A tyrosine on one of the target's helices is the landmark of this binding site, with methionines, prolines, arginines and a tryptophan around it. The target is the antitoxin Xre/MbcA/ParS-like toxin-binding domain-containing protein from Paenibacillus, possibly a single domain of it, and the binder is a 71-residue minibinder. All structures and changes in binding described here are computed, and none is confirmed by measurement.

Target sequence: MRDIYLKEFKPENWANMVQIYQERYAQVDPAIRAKVVESKIPKEIQIVLLPDMGEYLLTWMDRKVPALGNETPLDYLKSEEGTKALKAAILRMPR

Starting binder: MDYLEELKKDYSEESVFKVIRKYGKRMFDFFALDVEDFENLSDEELEELFDEMKEEEAKFIIKKLAKKLNQ

The starting binder meets the target mainly through two helices. On helix 2, Phe30 and Phe31 lie against a largely nonpolar patch that includes the target's Met53, Ala67, Met93 and Pro94. On helix 4, Glu56, Glu57 and Phe60 gather around the landmark, the target's Tyr56. Each candidate is made from the incumbent, meaning the best design so far.

## Candidate 1: positions 56, 60 and 67

Do histidine in place of Glu56, tyrosine in place of Phe60 and tyrosine in place of Lys67 make a better or a worse binder?

Prediction: A much worse binder. On helix 4, His56 keeps contact with the target's Tyr56 but loses the hydrogen bond to Thr59. Tyr60 bonds to the backbone of the target's Pro94 while leaving Met53 and Tyr56, and Tyr67 finds no steady partner. Thinner packing around the target's tyrosine may be the cause, though no single swap can be blamed.

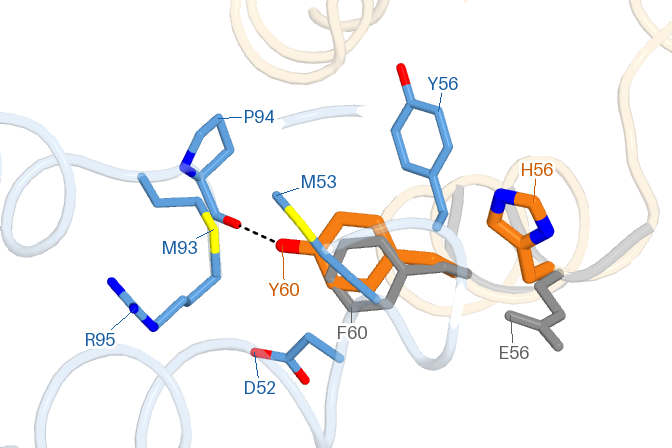
Tyrosine in place of Phe60 and histidine in place of Glu56 near the target's Asp52, Tyr56 and Pro94, with the old binder overlaid on the new pose, old side chains gray, new ones orange and target residues blue. Dashes in these pictures mark polar contacts in a single prediction; the text counts only contacts that most of the models share.

## Candidate 2: position 31

Is glutamine in place of the binder's Phe31 a good or a bad idea for binding?

Prediction: A bad idea; computed binding drops sharply. The phenylalanine on helix 2 rests against the target's Met53, Met93 and Pro94. Glutamine gives these up and instead touches and hydrogen-bonds to Tyr56. A polar amide is probably a poor substitute for a ring among methionines.

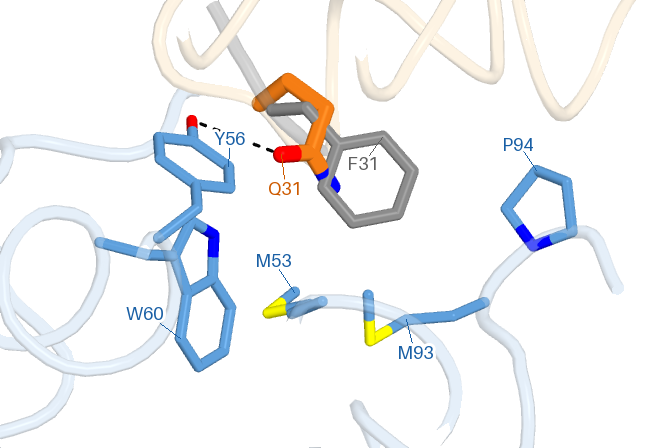
Glutamine in place of Phe31, with the target's Met53, Tyr56, Met93 and Pro94.

## Candidate 3: position 56

How does glycine in place of the binder's Glu56 look for binding?

Prediction: Poor; modelled binding deteriorates. Glutamate lies against the target's Tyr56 and Thr59 and hydrogen-bonds to the threonine, whereas glycine only grazes Tyr56. The binder's Phe60 also slips off that tyrosine. The missing contacts likely matter, and glycine's flexibility may loosen helix 4 as well.

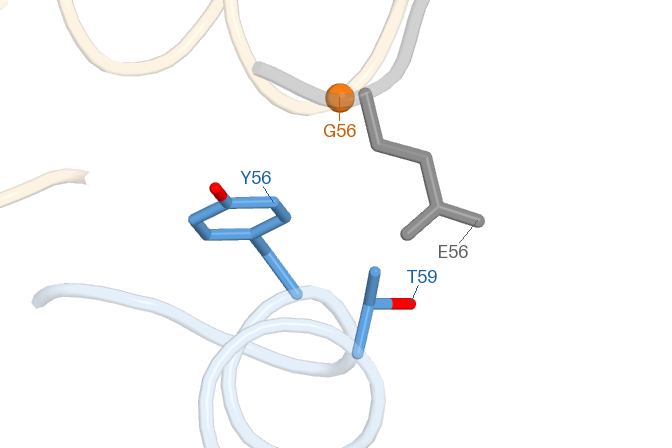
Glycine in place of Glu56, beside the target's Tyr56 and Thr59.

## Candidate 4: position 57

With tryptophan in place of Glu57, does the binder hold the target more firmly?

Prediction: No, it is expected to hold less firmly. Both side chains reach from helix 4 to the target's Tyr56, but only glutamate forms a salt bridge with Arg63. Other packing changes too, with the binder's Phe60 leaving the target's Met53. Extra bulk apparently cannot replace the charge pair.

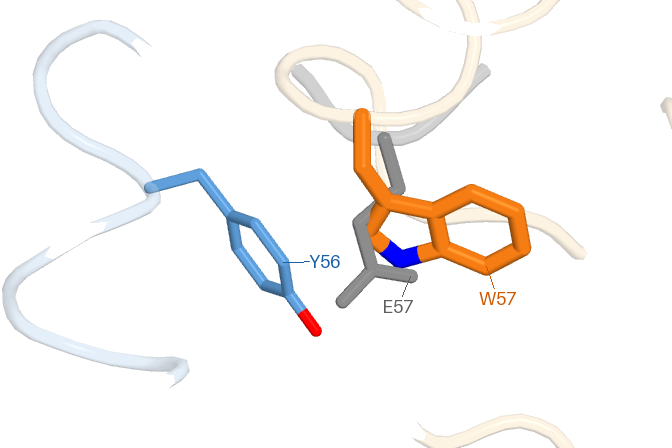
Tryptophan in place of Glu57 beside the target's Tyr56, with the old binder overlaid on the new pose.

## Candidate 5: position 31

Is the candidate with valine in place of Phe31 a stronger or weaker binder than the incumbent?

Prediction: Weaker, as modelled. Valine touches the target's Tyr56 but does not reach Met53, Met93 or Pro94. Since glutamine loses the same patch, this position seems to need size as well as nonpolar character.

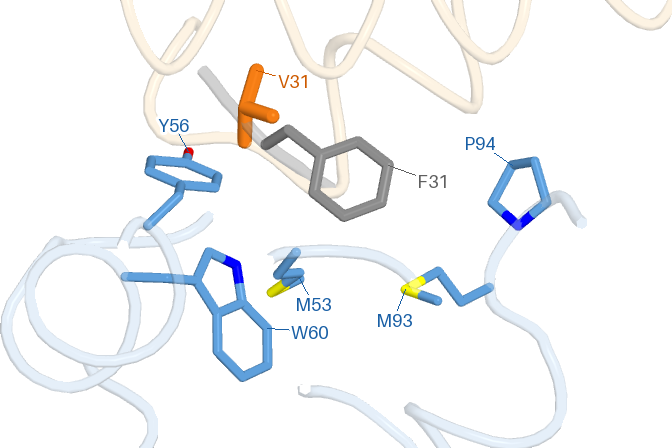
Valine in place of Phe31, with the target's Met53, Tyr56, Met93 and Pro94.

## Candidate 6: position 30

Does proline in place of the binder's Phe30 leave binding intact?

Prediction: No, it severely impairs computed binding. Phe30 nestles among the target's Ala67, Arg92, Met93 and Pro94, and its backbone hydrogen-bonds to Trp60. The proline candidate cannot be placed reliably, so its contacts are unknown. Losing the aromatic ring and distorting helix 2 are both plausible causes.

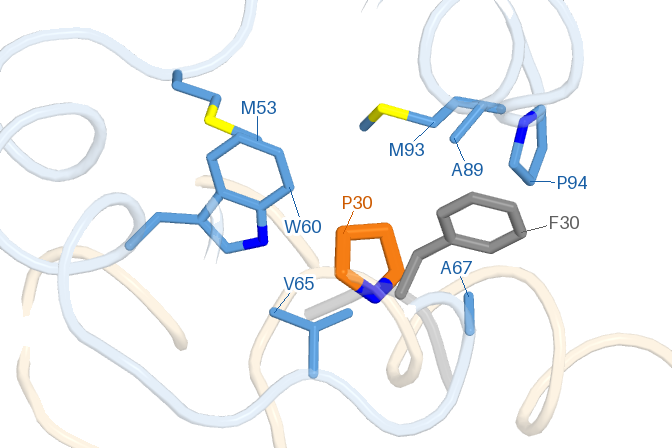
Proline in place of Phe30, with the target's Trp60, Ala67, Met93 and Pro94.

## Candidate 7: position 56

Does tyrosine in place of Glu56 turn this into a better or a worse binder?

Prediction: A worse binder. The new ring meets the target's own Tyr56, but the packing and hydrogen bond with Thr59 disappear. Small gains around the binder's Asp29 and Ala32 come with losses at Phe31 and Asp34. As with glycine, losing the target's threonine is a likely cost.

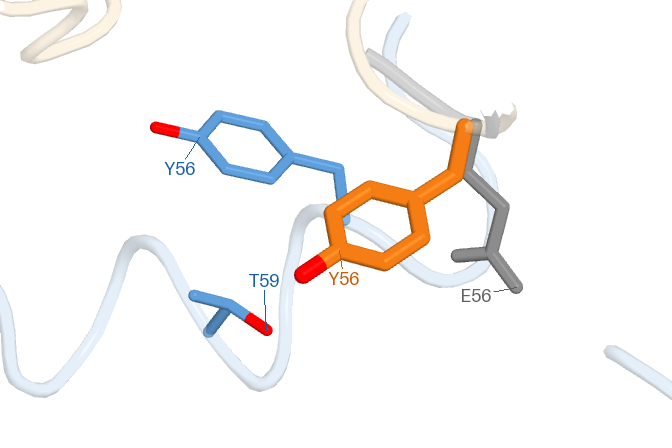
Tyrosine in place of Glu56 near the target's Tyr56 and Thr59, with the old binder overlaid on the new pose.

## Candidate 8: position 26

Glutamate in place of the binder's Arg26: good idea or bad?

Prediction: Neither, really; modelled binding holds steady. This helix 2 position trades a hydrogen bond to the backbone of the target's Arg92 for contact with Pro94. Tolerance of a reversed charge suggests that the arginine is dispensable. The swap is not kept, and the starting design remains the incumbent.

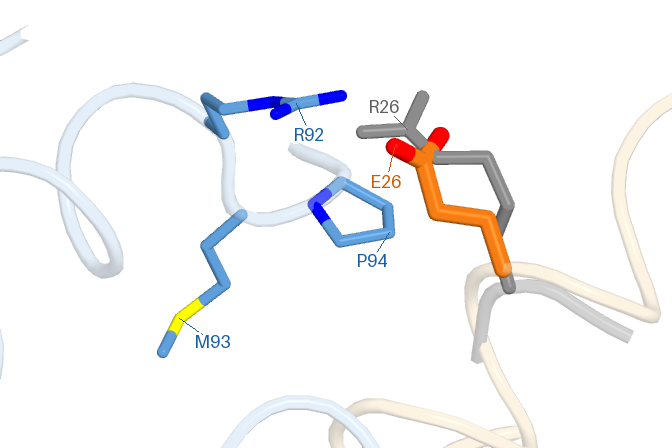
Glutamate in place of Arg26, near the target's Arg92, Met93 and Pro94.

## Candidate 9: positions 30, 57 and 64

How does the binder look with glutamate in place of Phe30, asparagine in place of Glu57 and arginine in place of Lys64?

Prediction: Very poor; computed binding falls steeply. No dependable bound arrangement emerges. The swaps put a charge where a ring meets nonpolar surface and remove the acid that pairs with the target's Arg63, while the replaced Lys64 only brushes the target. Either of the first two could hurt, but their effects cannot be separated.

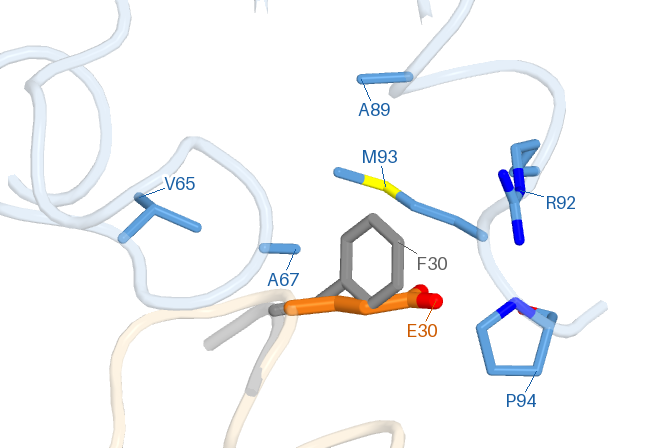
Glutamate in place of Phe30, with the target's Ala67, Arg92, Met93 and Pro94.

## Candidate 10: positions 26, 30 and 60

Given tryptophan in place of Arg26, valine in place of Phe30 and tyrosine in place of Phe60, does the binder grip more firmly?

Prediction: No, its expected grip is far weaker. Its position on the target is too uncertain to read contacts from. Valine may be too short to span the target's Ala67, Met93 and Pro94 as phenylalanine does, although the other swaps could contribute.

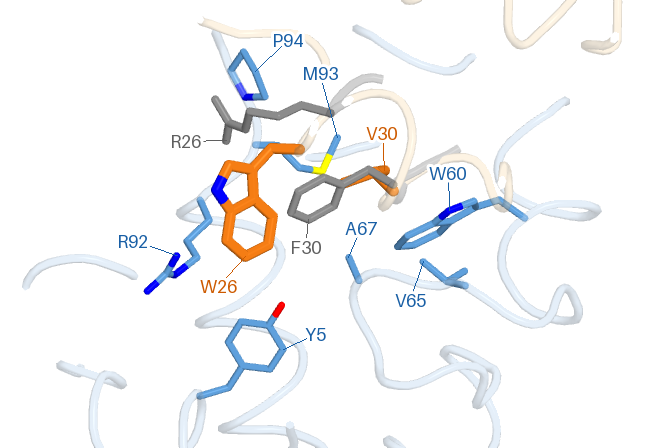
Valine in place of Phe30 and tryptophan in place of Arg26, with the target's Ala67, Arg92, Met93 and Pro94.

## Candidate 11: positions 26, 57 and 60

Is a binder with phenylalanine in place of both Arg26 and Glu57, and leucine in place of Phe60, stronger or weaker than the incumbent?

Prediction: Weaker, as computed. The binder shifts, and Phe26 settles against the target's Ala67, Arg92 and Met93. On helix 4, Phe57 touches the target's Tyr56 but cannot form the salt bridge to Arg63, and Leu60 makes no lasting contact. Together, the losses seem to outweigh the new packing.

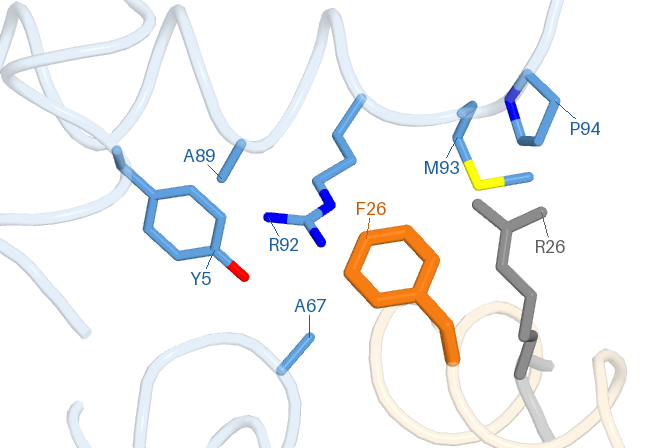
Phenylalanine in place of Arg26, with the target's Ala67, Arg92 and Met93.

## Candidate 12: positions 56, 57 and 60

Does binding stay intact with leucine in place of both Glu56 and Glu57, and valine in place of Phe60?

Prediction: No, modelled binding is badly impaired. The candidate finds no reliable seat on the target. Leucines cannot reproduce the polar bonds to the target's Thr59 and Arg63, and valine offers Met53 and Tyr56 less surface than a ring. This face of helix 4 probably needs more than hydrophobicity.

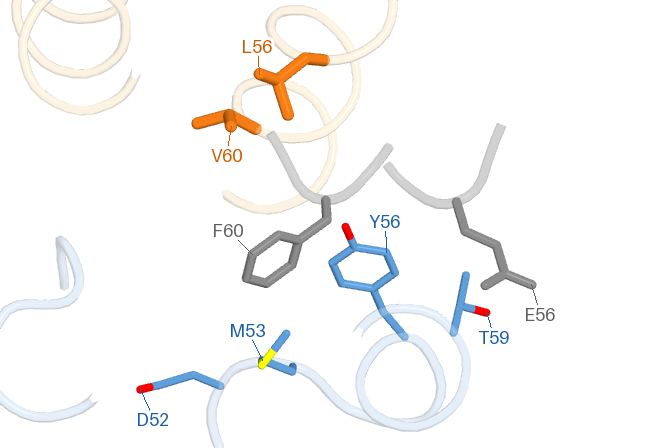
Valine in place of Phe60 and leucine in place of Glu56, overlaid on the earlier pose near the target's Met53, Tyr56 and Thr59.

## Candidate 13: position 56

Does asparagine in place of Glu56 give a better or a worse binder?

Prediction: A worse binder. Asparagine is polar but shorter and uncharged, and it keeps the target's Tyr56 while losing Thr59. Glycine and tyrosine lose that same partner, which suggests that glutamate's value lies in reaching the threonine.

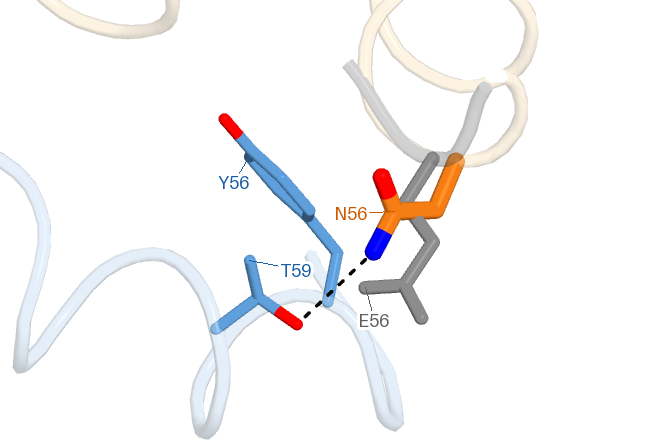
Asparagine in place of Glu56, beside the target's Tyr56 and Thr59.

## Candidate 14: position 34

Is tryptophan in place of the binder's Asp34 a good or a bad idea?

Prediction: Neither; computed binding stays comparable. From the loop after helix 2, both residues lean on the target's Pro66. The larger ring finds no further partner, which may be why it adds nothing. The starting design is still the incumbent.

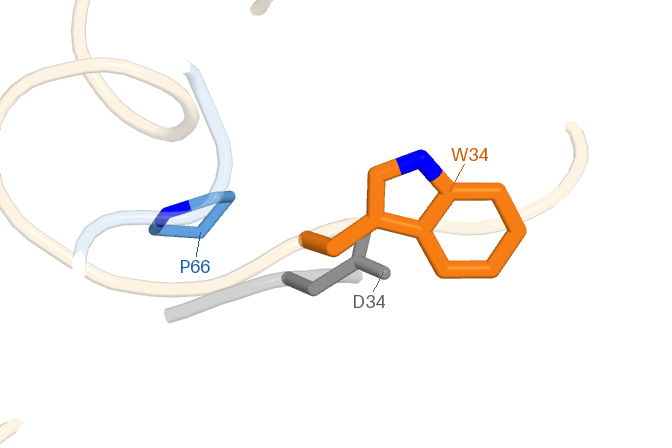
Tryptophan in place of Asp34, next to the target's Pro66.

## Candidate 15: position 57

How does aspartate in place of the binder's Glu57 look for binding?

Prediction: Very promising; modelled binding improves greatly. Aspartate retains the salt bridge to the target's Arg63 and the contact with Tyr56, and now also hydrogen-bonds to that tyrosine and lies against the arginine. Elsewhere, the binder's Phe31 gains the target's Trp60, while the binder's Ala32 loses a backbone bond to Arg63 and its Lys54 comes against that arginine despite their like charges.

Shortening the side chain by one methylene seems to position the same charge where it serves both partners. This candidate becomes the incumbent, and Asp57 is carried forward.

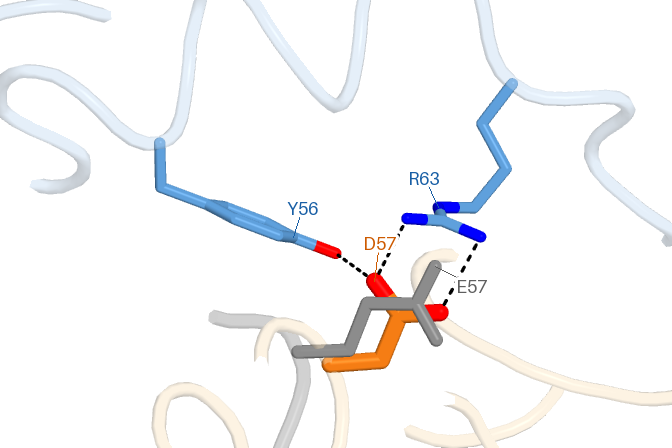
Aspartate in place of Glu57, with the target's Tyr56 and Arg63.

## Candidate 16: positions 29, 30 and 54

With serine in place of Asp29, tryptophan in place of Phe30 and glutamate in place of Lys54, does the binder hold on more firmly?

Prediction: Yes, it is expected to hold more firmly. Ser29 preserves the backbone-to-backbone bond with the target's Ala67. Trp30 keeps the phenylalanine's partners and extends to the target's Ala89. In the loop before helix 4, Glu54 still touches the target's Arg63, without lysine's like charge. The binder's Lys68 takes over from Lys64 in bonding to the backbone of the target's Arg95, while the binder's Met27 leaves Pro94.

Fuller packing and relief of repulsion are both plausible reasons, but neither is tested alone. All three swaps join Asp57 in the new incumbent.

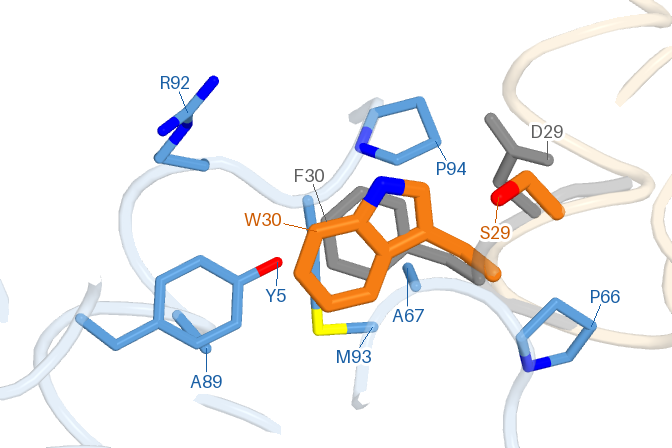
Tryptophan in place of Phe30 and serine in place of Asp29, with the target's Ala67, Ala89, Arg92 and Met93.

## Candidate 17: position 34

Is the candidate with alanine in place of Asp34 a stronger or weaker binder than the incumbent?

Prediction: Neither; its computed binding is about on par. Alanine touches the target's Pro66 just as aspartate and tryptophan do, so this loop position seems indifferent to the sizes and charges tried. The incumbent keeps Asp34.

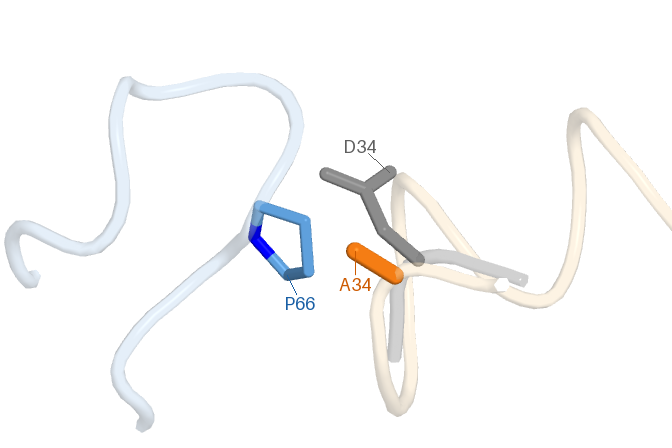
Alanine in place of Asp34, next to the target's Pro66.

## Candidate 18: positions 30, 33 and 56

Do glycine in place of Trp30, isoleucine in place of Leu33 and arginine in place of Glu56 leave the binder's hold intact?

Prediction: No, modelled binding suffers heavily. There is no trustworthy bound structure to inspect. Glycine removes the ring that covers the target's nonpolar patch, and arginine reverses the charge beside Thr59, whereas the binder's loop residue Leu33 only skims the target's Pro66 to begin with. The missing ring is a reasonable suspect, though it is not isolated here.

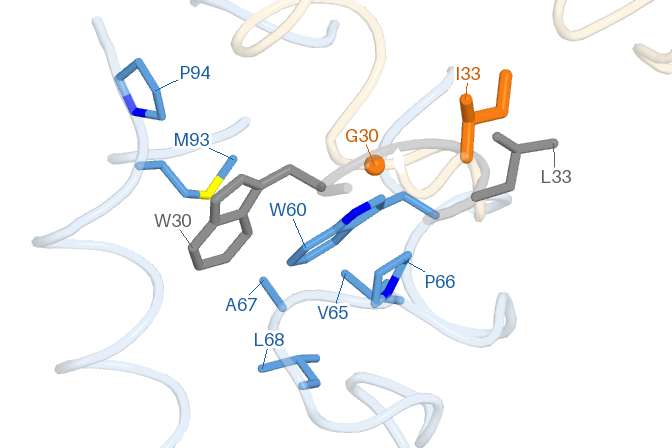
Glycine in place of Trp30 and isoleucine in place of Leu33, with the target's Trp60, Pro66, Ala67 and Met93.

## Candidate 19: positions 32, 57 and 64

Do isoleucine in place of Ala32, alanine in place of Asp57 and valine in place of Lys64 make a better or a worse binder?

Prediction: A much worse binder. Ile32 makes only glancing contacts from its loop, and Val64 rests on the target's Arg95. Ala57 still touches the target's Tyr56 but loses both the hydrogen bond to it and the salt bridge to Arg63. The binder's Phe60 also comes away from the target's Met53 and Tyr56. This fits a need for an acid at position 57, though the other swaps may share the blame.

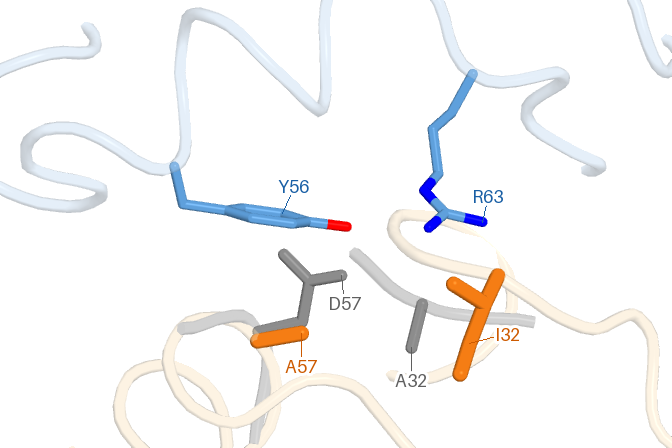
Alanine in place of Asp57 and isoleucine in place of Ala32 near the target's Tyr56 and Arg63, with the old binder overlaid on the new pose.

## The resulting design

Candidate 16 is the best overall and is predicted to bind far better than the starting design. It carries aspartate in place of Glu57, serine in place of Asp29, tryptophan in place of Phe30 and glutamate in place of Lys54, and its interface is modelled with confidence.

Final sequence: MDYLEELKKDYSEESVFKVIRKYGKRMFSWFALDVEDFENLSDEELEELFDEMEEEDAKFIIKKLAKKLNQ

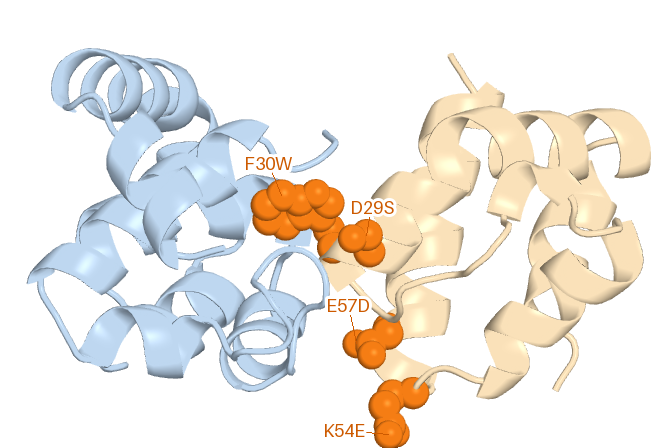
The whole final complex, with the target pale blue, the binder pale orange and the side chains that differ from the start as orange spheres.

## What this target wants

On helix 2, the predictions favor large aromatic side chains at binder positions 30 and 31. Tryptophan or phenylalanine at 30 covers the target's Ala67, Arg92, Met93 and Pro94, and phenylalanine at 31 reaches Met53 and Met93. Proline at 30 and glutamine or valine at 31 are disfavored, as is every combination tried that removes the aromatic ring at 30.

On helix 4, they favor acids of the proper length: aspartate at 57 for the target's Tyr56 and Arg63, the clearest gain from a single swap, and glutamate at 56 to reach Thr59. Neutral replacements for either are best avoided. Phenylalanine at 60, against the target's Met53 and Tyr56, and glutamate at loop position 54, beside Arg63, also look worth keeping, though the evidence for both comes only from combined swaps. Binder positions 26 and 34 tolerate the single swaps tried and appear to offer the most freedom.